# Designing a minibinder against LSm1

The surface to be covered on the target, U6 snRNA-associated Sm-like protein LSm1, is a stretch of beta sheet with its neighboring loops. Hydrophobic side chains lie along the strands, backbone groups are available at the sheet's edge, and charged residues line the rim.

Target sequence: EKHLVLLRDGRTLIGFLRSIDQFANLVLHQTVERIHVGKKYGDIPRGIFVVRGENVVLLGEIDLEKESDTPLQQVSIEEILEEQRVEQQAKQESEKLKVQALKERGLSVPRADTLDEY

Starting binder, 63 residues: GGYEYSVDEIIEILEEMIEEVEGDPELRRFLKRTLKKLKIIKEGFNVRFYIQFRYFRYYLRRR

Co-folded model of the target and the binder:
């Protein structure tokens, strides 16, 4: 059956589960990596894809018989990668502005006392 | 089975974990990112999650 895998780094995989062991090491086939940006998504073909269990956050079975109306628009790989790059740059700039605003108010830039590295 | 969860059930669990996390902004950011991703997944698929709920809790306890 077709499965969805959410990885620790945020990647989403959709593919057919070939095998799973007791540590959740996975082998998928006919796998795509789905990238979401805004209301768009694109699929990168990955073929046979091996996932280490420590990188798996969630594993689920997709119910293909119950299709839902989706507001998401599928776009080309090239478009979704460019959208991802633009979104990432916008997020970095927004974070920089937040950090600057906190500094101008005399507030701590790092979150909580736990940020100090020893 | 007893280990199957809907996307909505996982979303509820994540919202609870986000409220309970203290003093770990990296973990809170990870939980929020995961929640955001699940809300997008809910828009496109009917998915039932299983087994990996244990790893999700394990990840949170290790961070």
């Amino acid at each position: 059956e077709k499965h969805l895998v959410l990885l620790r780094d945020g990647r989403t995989l959709i593919g057919f589960l070939r095998s799973i062991d007791q540590f959740a090491n996975l082998v998928l086939h006919q796998t795509v990596e789905r990238i979401h940006v805004g209301k768009k998504y694109g699929d990168i073909p990955r073929g046979i894809f091996v996932v280490r269990g420590e990188n798996v956050v969630l594993l689920g079975e997709i119910d293909l018989e119950k299709e839902s109306d989706t507001p998401l628009q599928q776009v080309s790989i090239e478009e979704i990668l460019e959208e991802q790059r633009v979104e990432q740059q916008a997020k970095q700039e927004s974070e920089k502005l937040k950090v600057q605003a906190l500094k101008e108010r005399g507030l701590s830039v790092p979150r909580a006392d736990t940020l100090d590295e020893y | 089975g007893g280990y199957e969860y809907s996307v909505d059930e996982i979303i509820e669990i994540l919202e609870e974990m986000i409220e309970e996390v203290e003093g770990d902004p990296e973990l809170r950011r990870f939980l929020k990112r995961t929640l955001k991703k699940l809300k997008i997944i809910k828009e496109g698929f009917n998915v039932r999650f299983y087994i990996q709920f244990r790893y999700f809790r394990y990840y949170l306890r290790r961070r």

Every structure and every statement about binding here comes from computational prediction, with nothing measured.

At the start, the binder's second helix lies across the target's sheet, with binder L38 against target L58 and binder I41 against target L4. The binder's strand runs beside the target's, its R48 and Y50 forming backbone hydrogen bonds with target E61 and L59. Each design adds mutations to the running best and is compared with it.

## Design 1: E43L

E43L ranks better than the starting binder. On the second helix, glutamate rests against target P71. Leucine keeps that contact, reaches target L72 and hydrogen-bonds through its backbone to target T70. A nonpolar side chain probably suits this proline and leucine patch better than a carboxylate does. E43L is carried forward.

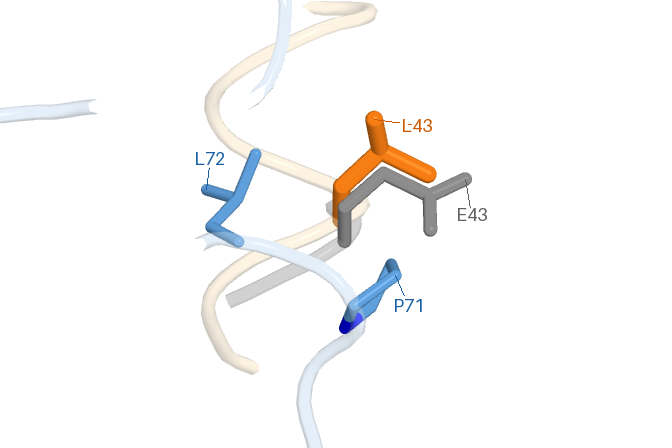
E43L beside target P71 and L72, with the old side chain gray, the new one orange and target residues blue. Dashes in these pictures mark polar contacts in a single prediction; the text goes by what most predictions agree on, which may be fewer bonds.

## Design 2: F49W

F49W is predicted to be neutral. Either ring at this strand position covers target L4, L58, L59 and G60. The hydrophobic patch apparently has room for tryptophan but offers it no new partner, and F49 stays.

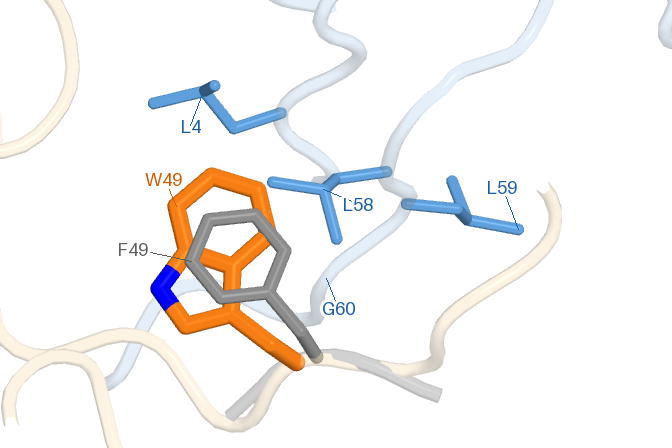
F49W with target L4, L58, L59 and G60.

## Design 3: E4S+F45L+Y50R

E4S+F45L+Y50R comes out ahead in the prediction. Binder position 4 has no steady target contact before or after. In the loop before the strand, F45 touches target L4, I14, I62 and E67, whereas leucine keeps only I62. Arginine at 50 retains the backbone bond to target L59 but gives up tyrosine's hydrogen bond to target H3 and its packing along the strand.

These losses do not explain the gain, and no single mutation can be credited. All three enter the running best.

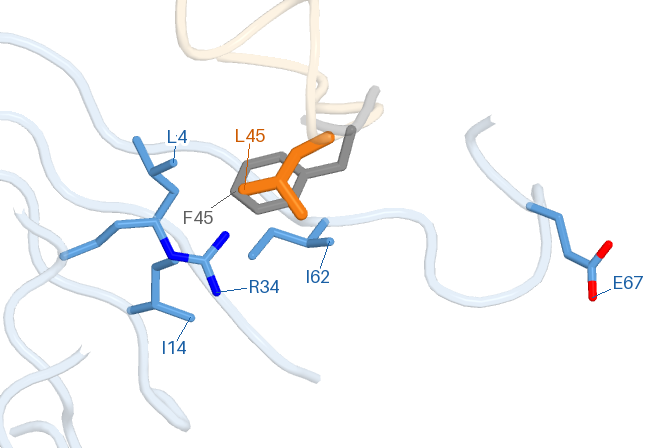
F45L with target L4, I14, R34, I62 and E67.

## Design 4: R48L

R48L leaves the ranking about level. Both residues make the same backbone hydrogen bond with target E61. Strand pairing uses main-chain atoms, which plausibly explains why so different a side chain is tolerated. R48 is retained.

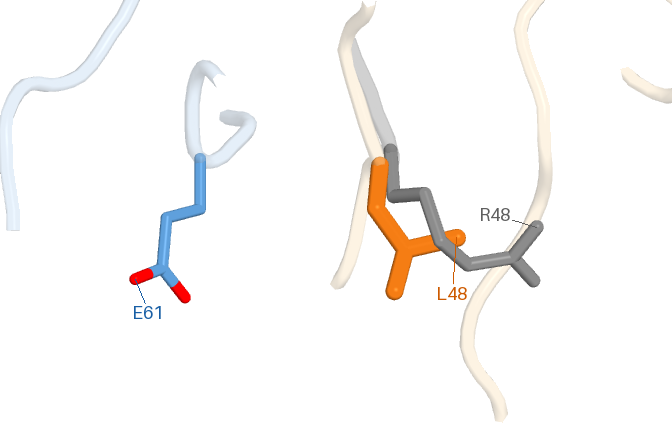
R48L next to target E61.

## Design 5: L38Q+N46H+V47F

L38Q+N46H+V47F is far inferior by the score. Glutamine still meets target L58, but places a polar amide against a hydrophobic side chain. Histidine keeps the backbone bond to target D63 while losing asparagine's packing there. On the strand, phenylalanine keeps target L4 and trades G60 for I62. Burying the amide or crowding the strand could each be costly, but the effects cannot be separated. The set is dropped.

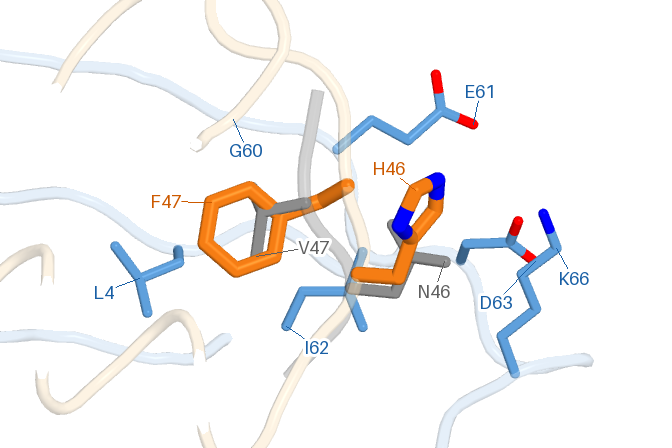
N46H and V47F among target L4, G60, I62, D63 and K66.

## Design 6: R33Y+L45F+N46F

R33Y+L45F+N46F ranks worse. Tyrosine on the second helix adds target G10 to arginine's contact with Y118. Phenylalanine at 45 extends from target I62 to L4, I14 and R34, while the one at 46 keeps its backbone bond to target D63 but shifts its packing from D63 to S68. The rings touch more of the target without improving the prediction, and the contacts single out no cause. None is kept.

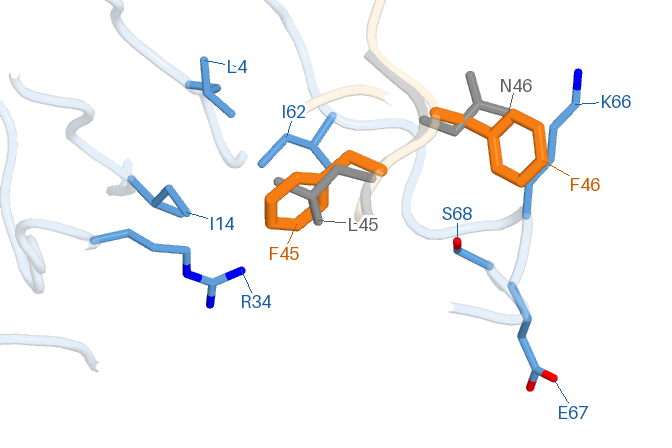
N46F and L45F with target L4, I14, R34, I62, K66 and S68.

## Design 7: I40M+L43H

With I40M+L43H, the design is expected to be a weaker binder. Methionine meets target H36 just as isoleucine does. Histidine holds on to target L72 but loses leucine's contacts with K39 and P71 and the backbone bond to T70. A polar ring fitting this loop poorly is the likelier cause, though it is not tested alone. Both mutations are discarded.

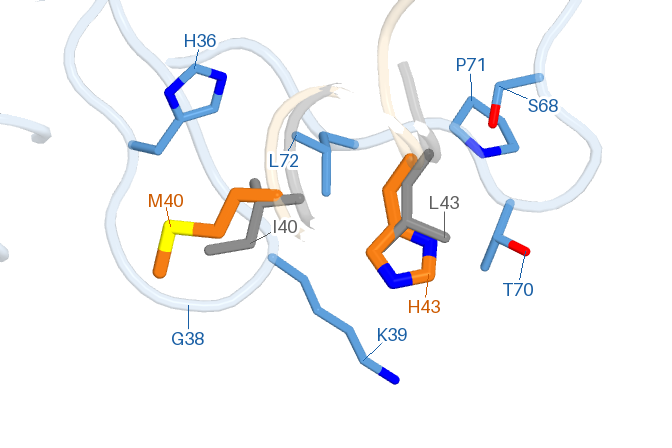
L43H and I40M near target H36, K39, T70, P71 and L72.

## Design 8: K37Y

K37Y is predicted to be deleterious. Lysine on the second helix lies against target L6. Tyrosine keeps that contact and adds target G10, while binder L43 loses touch with target K39. A rigid ring may nudge the helix where a flexible chain can adapt, although the contacts give little evidence. K37 remains.

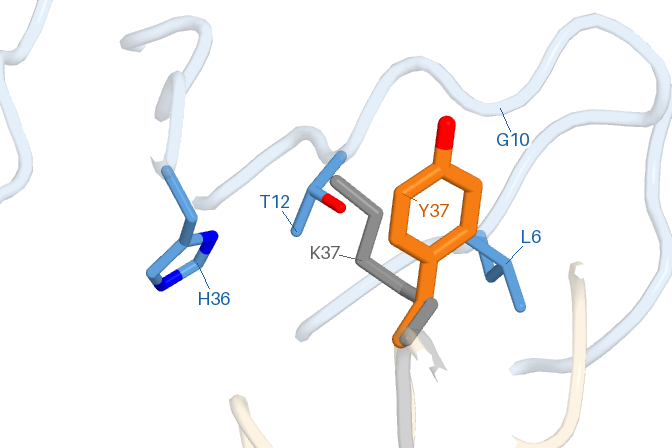
K37Y with target L6, G10, T12 and H36.

## Design 9: R33V+K37Y

R33V+K37Y falls behind in the prediction. Valine preserves arginine's contact with target Y118, while tyrosine now touches target G10 and leaves L6. Since K37Y ranks worse alone, it may account for this result too, and valine evidently does not rescue it. Neither is adopted.

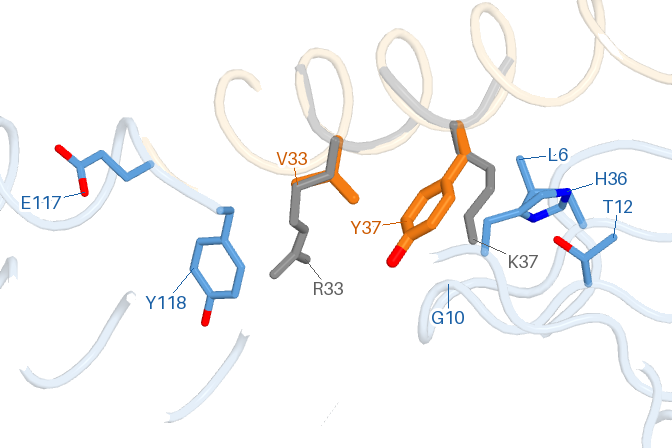
K37Y and R33V near target L6, G10, E117 and Y118.

## Design 10: N46K

N46K ranks about the same as the running best. Lysine keeps the backbone bond to target D63, adds another to L64 and exchanges packing against K66 for L64. Binder K42 and G44 also gain backbone bonds to target K66. The loop seems to find an alternative arrangement of similar worth, and N46 stays.

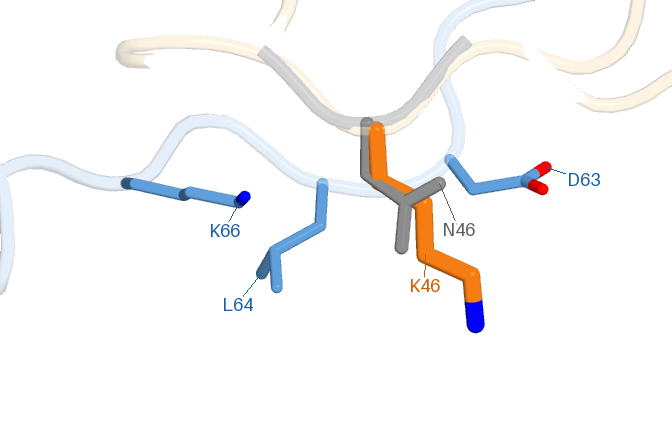
N46K beside target D63, L64 and K66.

## Design 11: R50Y

Restoring tyrosine with R50Y is neutral by the score. The backbone bond to target L59 persists, and the ring regains its hydrogen bond to target H3 and its contacts with G60 and E61. These bring no evident benefit, which suggests that the gain in design 3 owes more to E4S, F45L or both. R50 is kept.

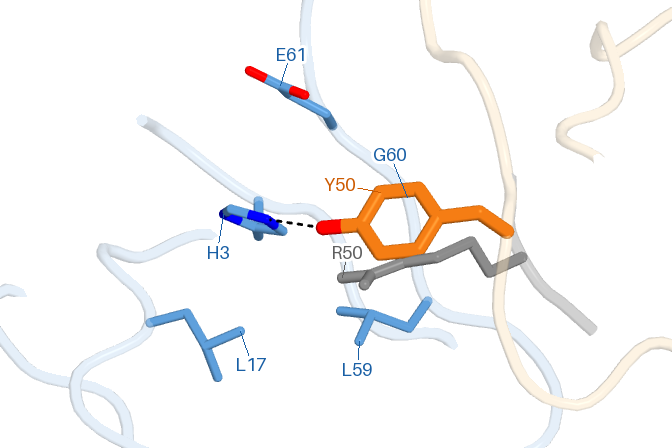
R50Y with target H3, L59, G60 and E61.

## Design 12: L43D

L43D ranks worse. Aspartate keeps target P71 and the backbone bond to T70, but loses K39 and L72. Binder R50 gains a salt bridge with target E61 while losing its backbone bond to L59. Taken with the glutamate and histidine variants, this suggests that position 43 needs a nonpolar side chain long enough to span the target loop. Leucine stays.

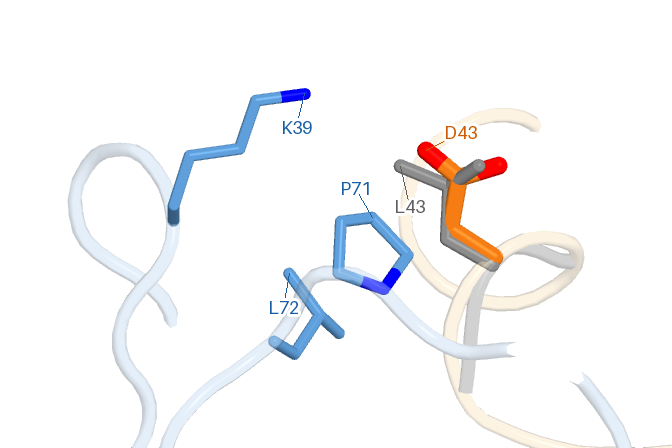
L43D against target K39, P71 and L72.

## Design 13: I10L+L45R+R50K

For I10L+L45R+R50K, predicted binding is much weaker. Leucine on the first helix preserves isoleucine's contact with target L58. Arginine at 45 still meets target I62, but brings its positive charge close to target R34. Lysine at 50 only grazes target L59 and E61, and the backbone bond to L59 disappears. Charge repulsion and loosened strand pairing are both plausible causes. All three mutations are rejected.

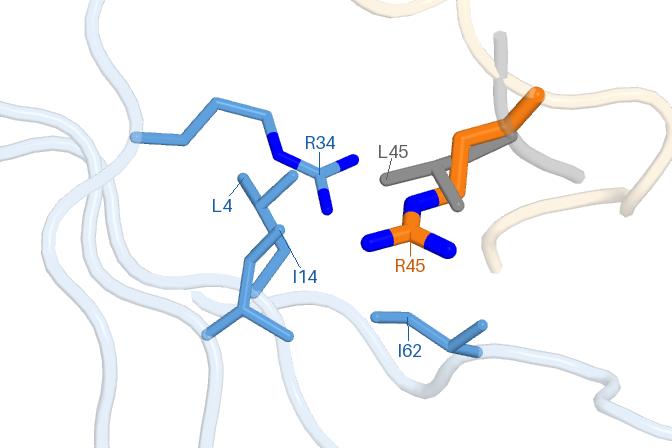
L45R with target L4, I14, R34 and I62.

## Design 14: I41K

I41K alone puts the design far behind in the prediction. Isoleucine on the second helix sits against target L4, whereas lysine loses that contact and merely brushes target H36 and L72. Binder L43 also lets go of target K39, T70 and P71. A charge at this hydrophobic site probably unseats the end of the helix, and a new salt bridge from binder K36 to target E117 does not compensate. I41 is retained.

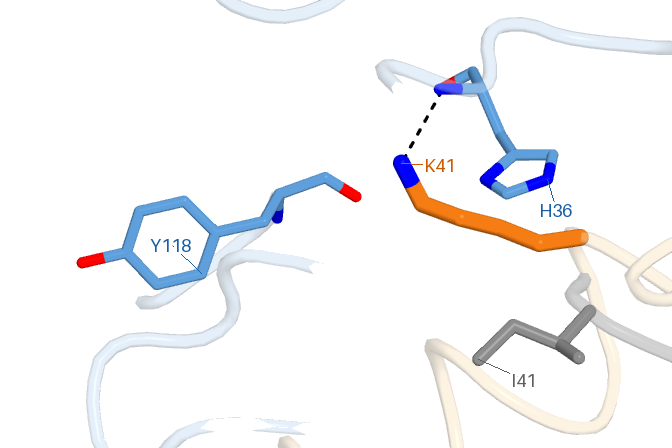
I41K with target H36 and Y118, the old binder laid onto the new pose.

## Design 15: R33N

R33N makes no appreciable difference to the ranking. Arginine's contact with target Y118 gives way to a faint one with D116, and binder K37 gains a hydrogen bond to the backbone of target G10. The long, charged side chain appears dispensable here, but with no gain, R33 stays.

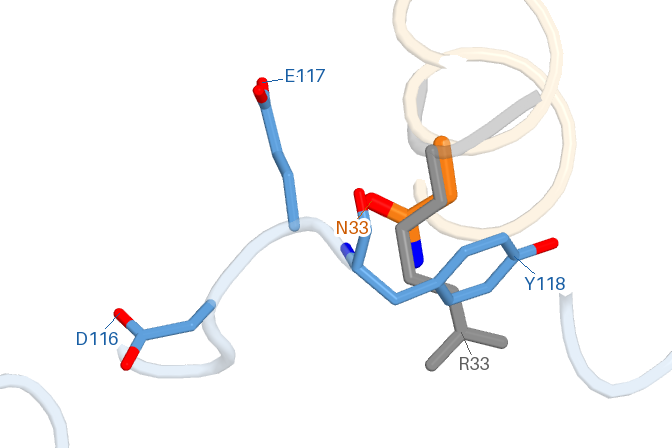
R33N near target D116, E117 and Y118.

## Design 16: F30I+Q52M

F30I+Q52M is superior by the score. Isoleucine on the second helix keeps phenylalanine's contact with target R8 and gives up V57. In the loop after the strand, glutamine only skims target A24, V56, V57 and L59, whereas methionine settles against A24, V56 and L59. Binder Y3 also gains contacts with target H3 and L59, including a hydrogen bond to H3.

A flexible, nonpolar methionine should suit this hydrophobic patch, though its contribution cannot be separated from that of F30I. Both mutations join the running best.

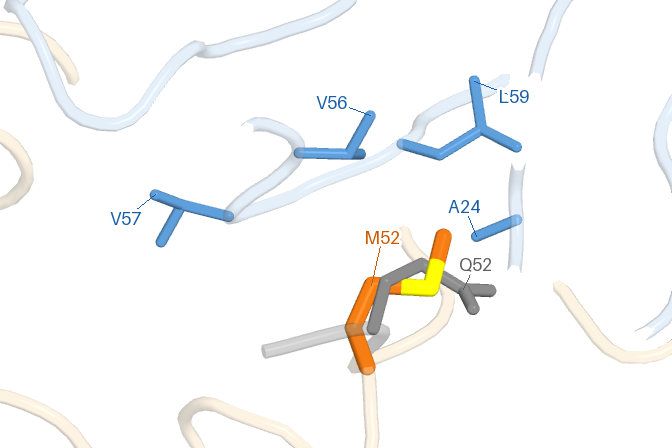
Q52M with target A24, V56, V57 and L59.

## Design 17: Y3K+F56H

Y3K+F56H is inferior by the score. Near the binder's N terminus, Y3 hydrogen-bonds to target H3 and lies along L59, G60 and E61, while F56 on the third helix touches target L58. Neither replacement holds a steady contact, and binder M52 loses target V56. Either ring may matter for covering the target's strand, so the cost cannot be assigned. Both rings stay.

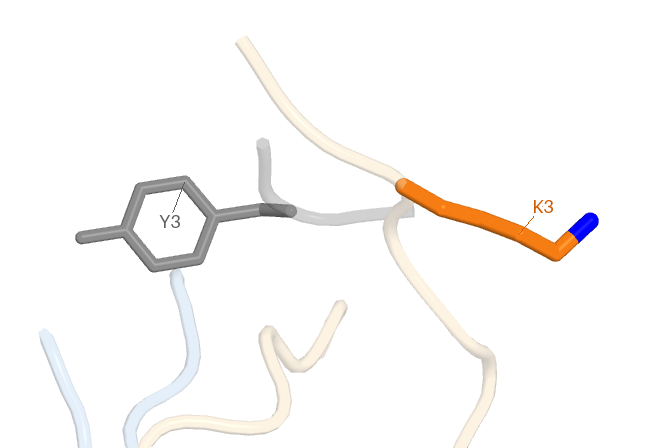
Y3K, with the old binder laid onto the new pose and no target residue close enough to be drawn.

## Design 18: L38Y

L38Y is predicted to be strongly deleterious. Leucine bridges target L6 and L58, but tyrosine keeps only L58, and binder Y3 loses target H3 and L59. The larger, hydroxyl-bearing ring probably fits poorly and shifts the binder. Design 5, with glutamine here, is also consistent with a need for a compact nonpolar residue. L38 is kept.

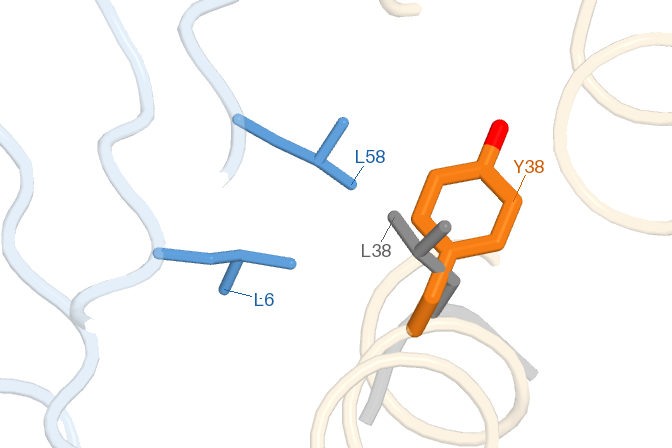
L38Y with target L6 and L58.

## Design 19: Y3V+R33Q+R50I

Y3V+R33Q+R50I comes out behind in the prediction. Valine loses all of tyrosine's steady contacts along the target's sheet. Glutamine keeps arginine's hydrogen bond to the backbone of target R8 and its contact with G10, but loses D9. Isoleucine preserves the backbone bond to target L59 without arginine's packing there. Removal of Y3, shared with design 17, is a plausible cause but is never isolated. None is carried forward.

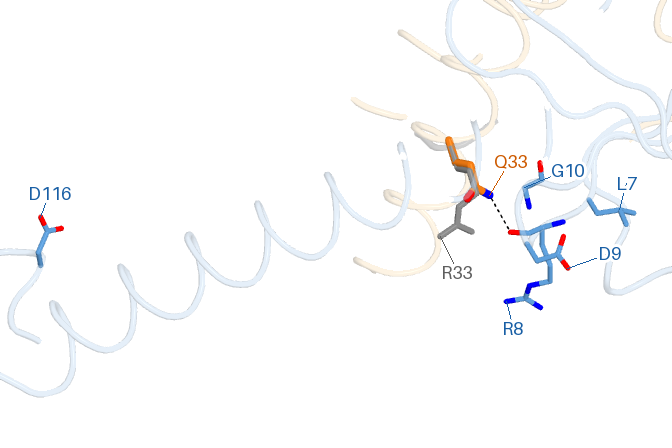
R33Q near target R8, D9, G10 and D116.

## What LSm1 wants from a binder

The overall best is design 16, carrying E4S+F30I+E43L+F45L+Y50R+Q52M. It ranks far better than the start, and its interface is predicted with confidence.

Final sequence: GGYSYSVDEIIEILEEMIEEVEGDPELRRILKRTLKKLKIIKLGLNVRFRIMFRYFRYYLRRR

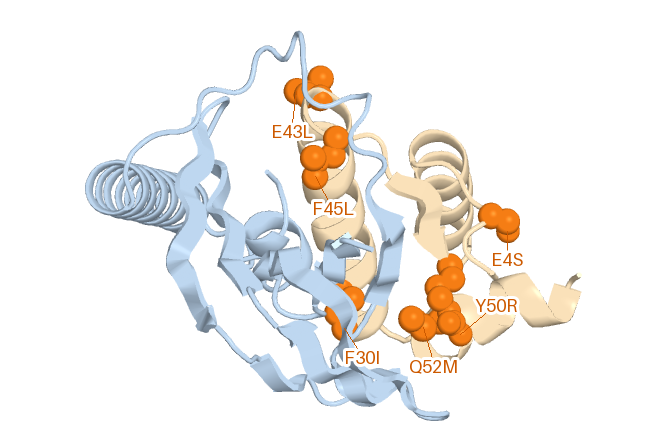
The final complex, with the target pale blue, the binder pale orange and side chains that differ from the start as orange spheres.

The predictions favor a hydrophobic center over target L4, L6 and L58, with compact aliphatic residues at binder positions 38 and 41 and an aromatic ring at 49. They favor leucine at 43 against target P71 and L72. With less certainty, because these mutations come in groups, they favor methionine at 52 against target A24, V56 and L59, and keeping the binder's Y3 and F56.

Binder positions 46, 48 and 50 hold the target's edge through backbone bonds to D63, E61 and L59. Each tolerates at least one very different side chain when that pairing survives.

The predictions argue against lysine at binder position 41, tyrosine at 37 or 38, acidic residues at 43 and, more tentatively, a positive charge at 45 beside target R34. On this surface, matching size and polarity at the hydrophobic sites appears to count for more than adding contacts around the rim.